The target was a DUF1488 family protein from Sphingomonas.

Target sequence: MASSLVIDQNSLTDNDRERQVEFTAEIDGDDRDFAVKYAVLKELSGDEPEDDALELFERFSDEIVDVCAEAAMKKPSASLIVIDEGDLE

Starting minibinder: MSPRQRIRVREAIPRITKIIRRVIRRLRRRGRGTVRDVVRYFYERYRYRIGIDFDEFYELLRGTVERYLQ

All structures and effects described here are computed predictions that no experiment has verified.

The R15L variant looked, in the prediction, like a far better binder than the starting design. In the binder's first helix, R15 had rested against the target's E43 and G46, and leucine kept only the G46 contact. Elsewhere, binder R4 gained a hydrogen bond to the backbone of target E48 and a salt bridge to D52, binder R49 gained a hydrogen bond to the backbone of target S45, and binder K18 stopped packing against target E89. A compact nonpolar side chain may have fitted better against glycine, letting other parts of the binder settle. The swap was kept.

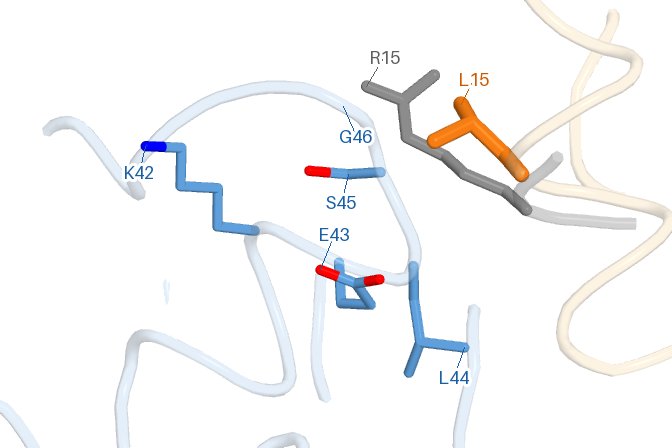
R15L beside target residues K42 to G46, with the old side chain in gray, the new one in orange and the target's residues in blue. In every panel, a dashed line is a polar contact in that particular model; the text goes by what most predictions agree on, which may be fewer bonds.

The K18Q variant's predicted grip on the target was far looser than before. This first-helix lysine had formed salt bridges with the target's E43 and E89, and with glutamine the binder could not be placed reliably. A neutral amide can donate hydrogen bonds, but apparently could not replace a positive charge between carboxylates.

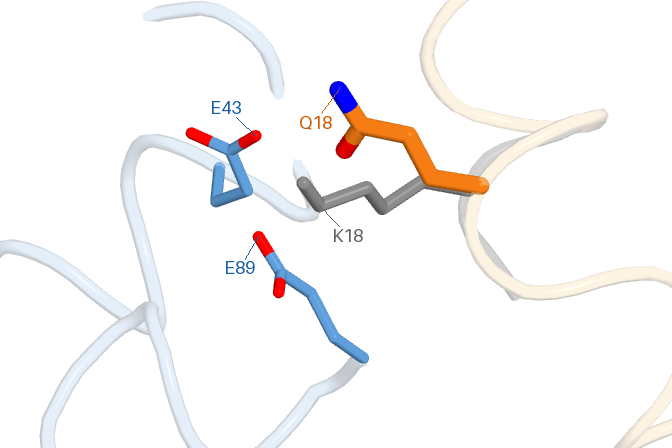
K18Q with target E43 and E89, the variant laid onto the earlier design's pose.

R45L, in the second helix, was predicted to make binding stronger. Arginine had lain against the target's F60 and paired with its D62. Leucine gave up the salt bridge but stayed on F60, while binder R26 lost its packing against target E63. A hydrophobic partner for the aromatic ring seems to have been worth more than the ion pair. This swap was carried forward with R15L.

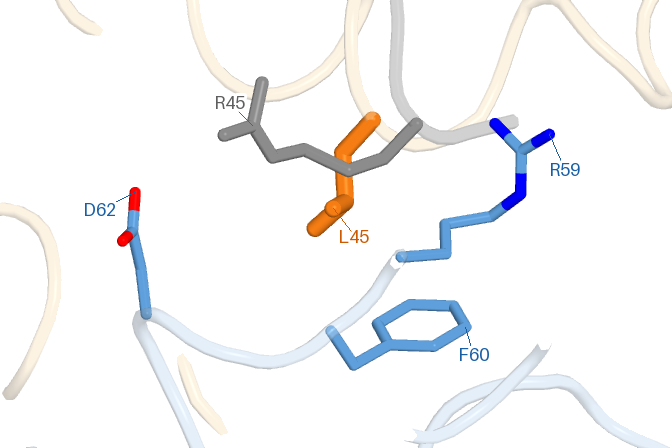
R45L with target R59, F60 and D62.

Against the target, the modelled I19A form performed far worse than the best design so far. From the first helix, isoleucine had reached the target's L44 and E63, whereas the alanine variant found no dependable binding position. A methyl group was probably too small to fill that space.

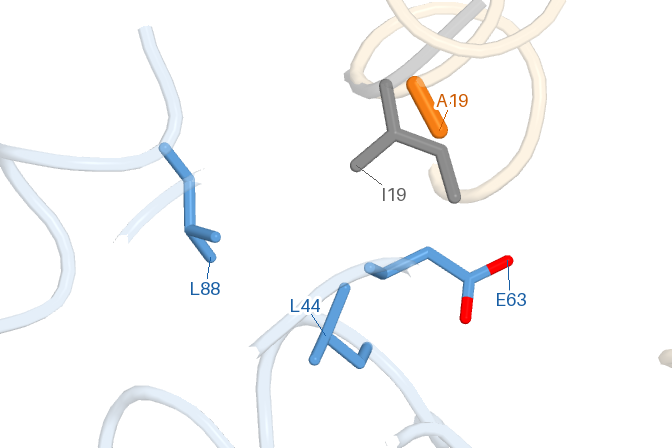
I19A with target L44, E63 and L88.

When D55E was introduced, computed binding was left essentially unchanged. Neither acid made lasting contact with the target from this third-helix position. Binder R22 gained a hydrogen bond to the backbone of target E89, and binder K18 lost touch with target L88. The swap was not kept.

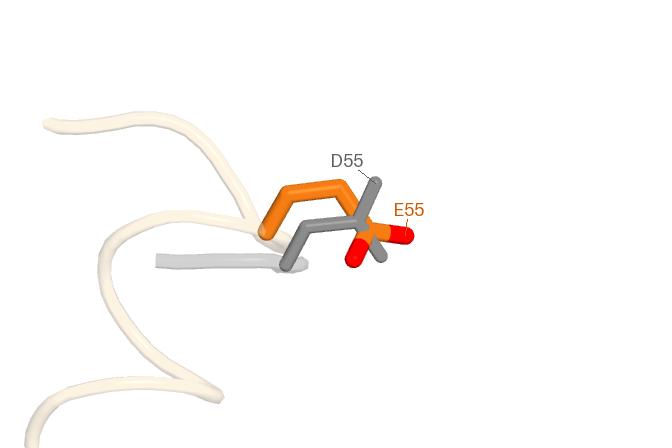
D55E, with no target residue close enough to draw.

The I50T variant looked like neither a better nor a worse binder in the model, and was set aside. This loop position had no persistent target partner either way, which may be why the added polarity mattered little.

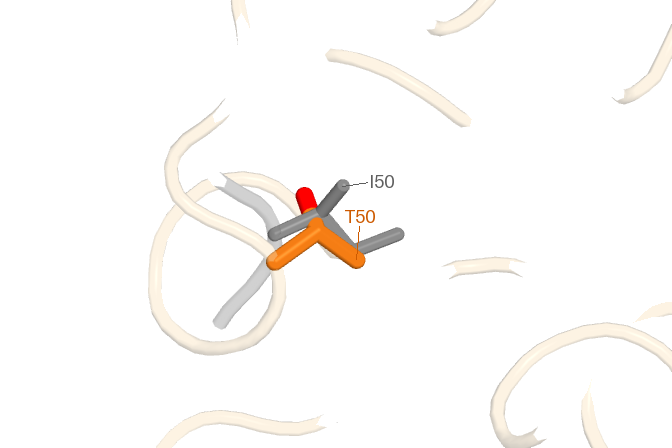
I50T, with no target residue in range.

The R22F variant's expected grip was much looser. From the first helix, arginine had made salt bridges to the target's D66 and E70, leaned on V67 and hydrogen-bonded to the backbone of D87 and L88. Phenylalanine lay against D66, V67 and E70 but offered neither charge nor hydrogen-bond donors, the likely reason for the decline. A new salt bridge from binder R25 to target E70 did not compensate, and binder K18 also lost contact with target L88.

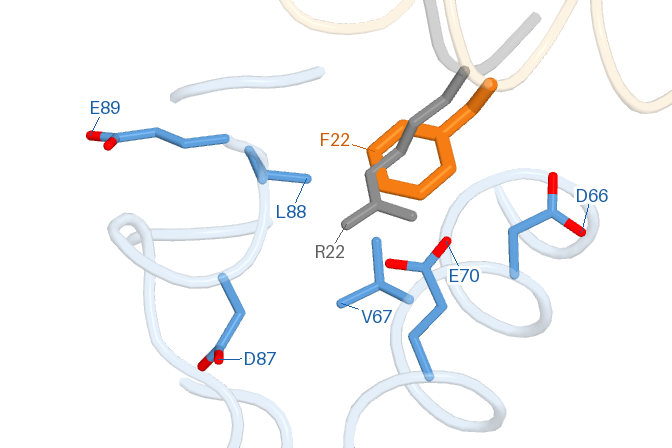
R22F with target D66, V67, E70 and D87 to E89.

By prediction, R67Y made no real difference to binding and was not retained. Neither arginine nor tyrosine engaged the target consistently from this third-helix site, so there was apparently little to gain or lose.

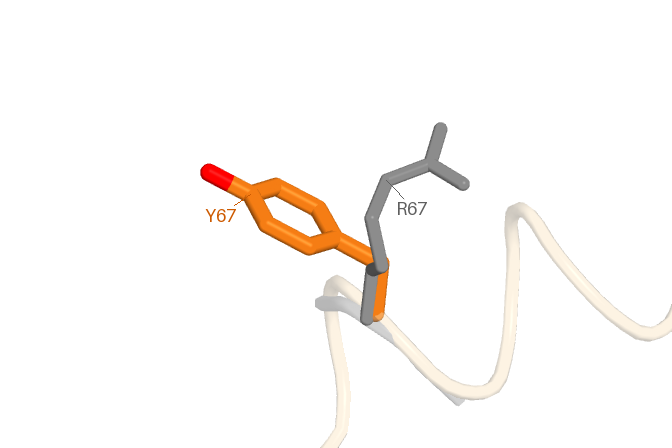
R67Y, with no target residue near enough to show.

The computed T64V form performed on a par with the best design so far and was also dropped. Threonine and valine, similar in shape, both lacked a stable target contact from the third helix. Binder K18 lost its packing against target L88 at no evident cost.

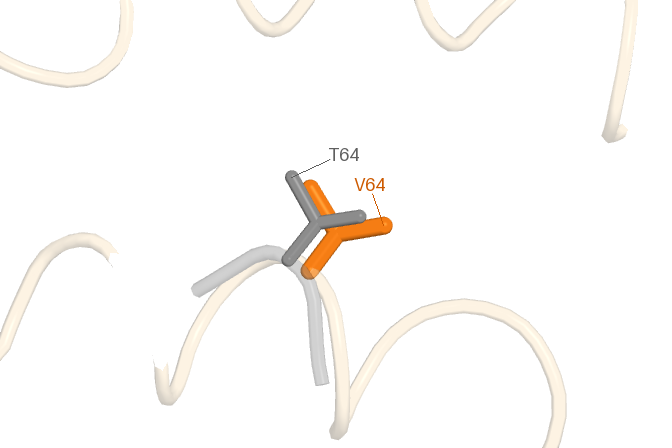
T64V, with no target residue within drawing distance.

When Y48H was introduced, predicted binding was weakened. The loop tyrosine had rested against the target's R59, and histidine kept that contact while adding a hydrogen bond to it. The contacts did not explain the loss, although the larger ring may have offered a better packing surface.

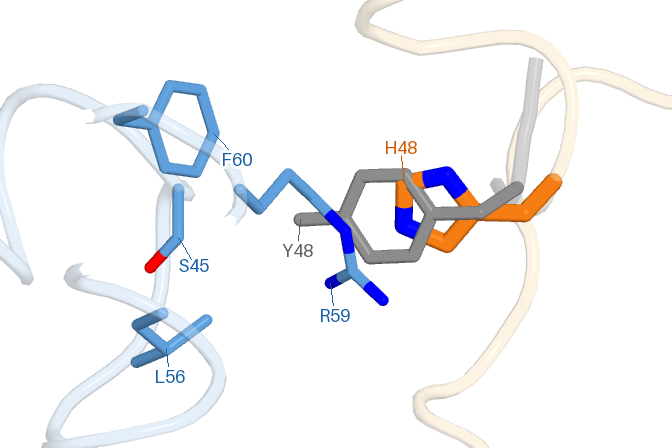
Y48H with target S45, L56, R59 and F60.

The modelled Y46K variant looked like a far worse binder than the best design so far. The second-helix tyrosine had packed against the target's F60 and hydrogen-bonded to the backbone of its L44. With lysine, no trustworthy complex emerged. A flexible, charged chain presumably could not stand in for a flat ring holding a hydroxyl in place.

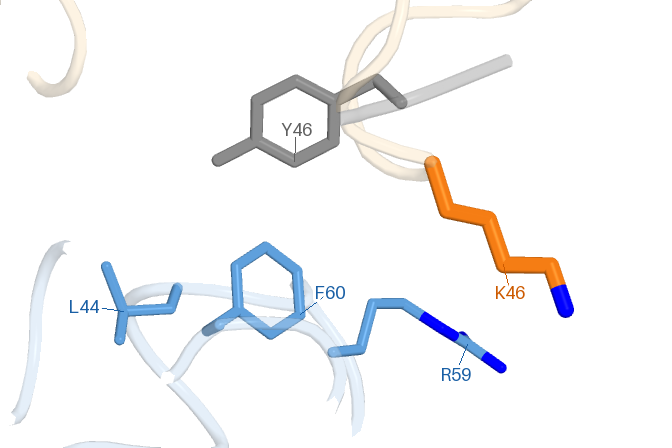
Y46K with target L44, R59 and F60.

The M1H variant's computed grip was no tighter or looser than before. The binder's first residue formed no regular target contact in either form. Binder R22 picked up a hydrogen bond to the backbone of target E89 without apparent benefit, and methionine stayed.

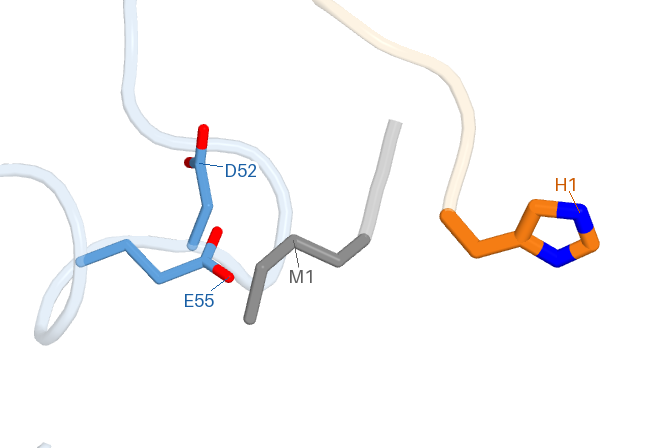
M1H with target D52 and E55.

Y41S was predicted to make binding much weaker. This second-helix tyrosine had both pressed against and hydrogen-bonded to the target's E63, and the serine variant's placement was uncertain. Serine also carries a hydroxyl, but probably lacked the reach and packing surface that the ring supplied.

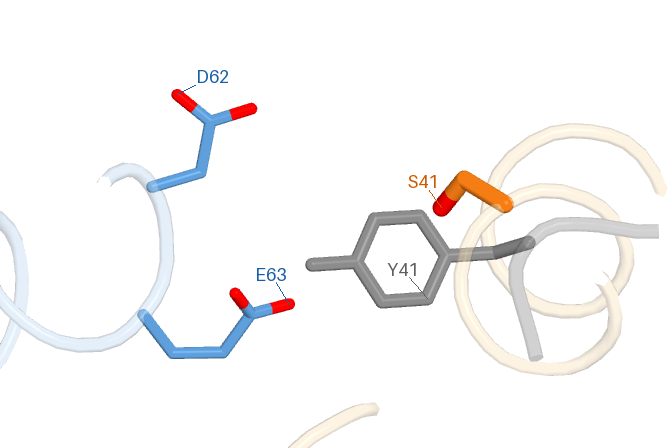
Y41S with target D62 and E63.

In the model, the R22I form performed far worse than the best design so far. Isoleucine touched only the target's D66, forfeiting arginine's salt bridges, backbone hydrogen bonds and contact with target V67. As with phenylalanine, nonpolar bulk seemed a poor match for this acidic patch.

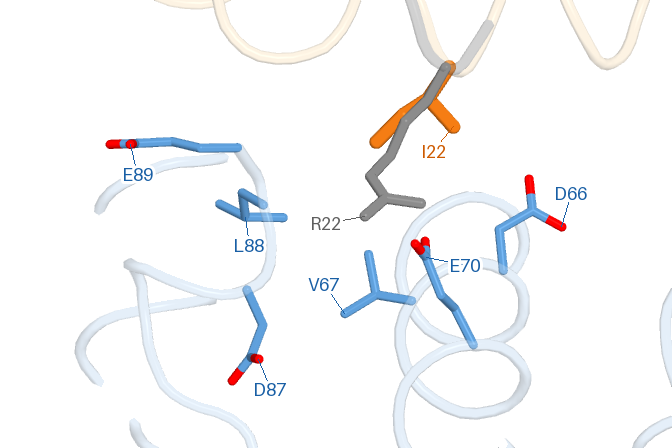
R22I with target D66, V67, E70 and D87 to E89.

When R49D was introduced, expected binding was greatly weakened. The loop arginine had paired with the target's D47 and hydrogen-bonded to the backbone of its S45, whereas aspartate paired with target R59. Binder I19 gained contact with target L88, and the backbone of binder L45 hydrogen-bonded to R59, but binder K18 and Y48 lost their packing against L88 and R59, respectively. Reversing the charge seems to have traded a useful anchor for less valuable contacts.

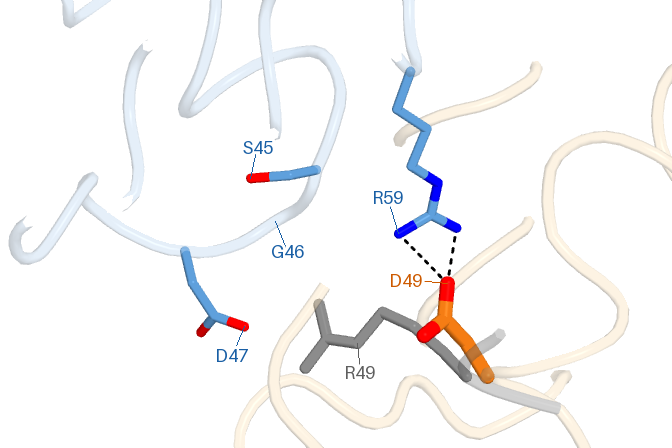
R49D with target S45, G46, D47 and R59.

The R22D variant looked, by prediction, like a far poorer binder. Aspartate kept none of arginine's contacts and formed no lasting ones of its own, and the binder sat differently on the target. Repulsion from the target's D66 and E70 plausibly added to the loss of the polar network, which the nonpolar swaps had also removed.

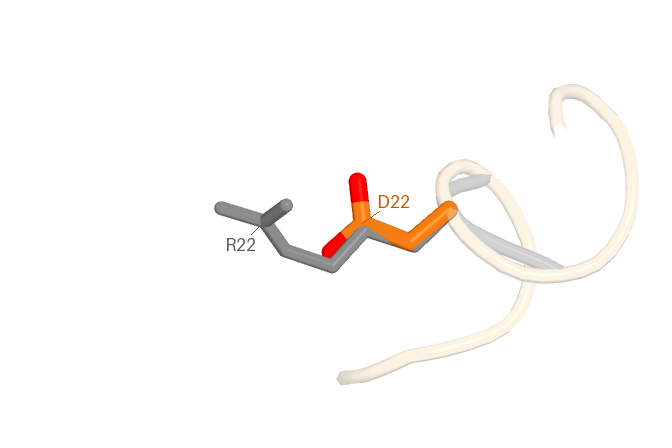
R22D, with the old binder laid onto the new pose and no target residue close enough to draw.

The best design overall carried R15L and R45L. It was predicted to bind far better than the starting design, with a confidently modelled interface.

Final sequence: MSPRQRIRVREAIPLITKIIRRVIRRLRRRGRGTVRDVVRYFYELYRYRIGIDFDEFYELLRGTVERYLQ

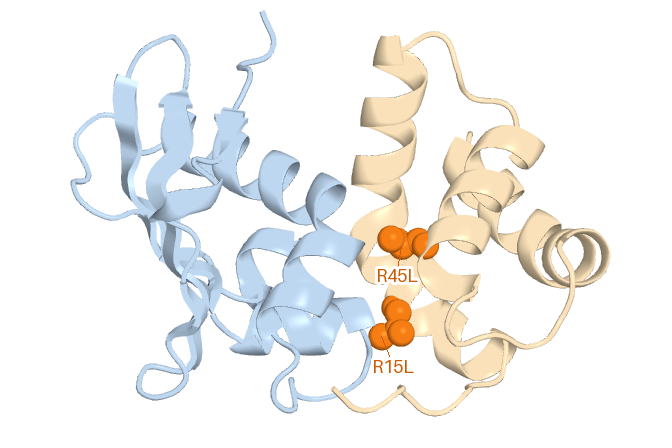
The whole final complex, with the target in pale blue, the binder in pale orange and the changed side chains, L15 and L45, as orange spheres.

The predictions favored a binder that met this acidic target with well-placed positive charges: K18 against target E43 and E89, R22 against target D66, E70 and the nearby backbone, and R49 against target D47. Binder R4 and R26 also formed salt bridges, though neither was varied. Alongside these charges, the predictions favored substantial nonpolar side chains, with L15 on target G46, I19 on target L44 and L45 on target F60. Tyrosine suited binder positions 41 and 46, where it combined packing with hydrogen bonding, and position 48, where it lay against target R59.

The swaps to avoid were those that removed or reversed the charge at binder positions 18, 22 or 49, shrank I19, or replaced the interface tyrosines, while swaps at positions without target contacts changed little. An extra hydrogen bond or salt bridge was no guarantee of a predicted gain, and even on so acidic a surface, leucine was favored over arginine at binder positions 15 and 45.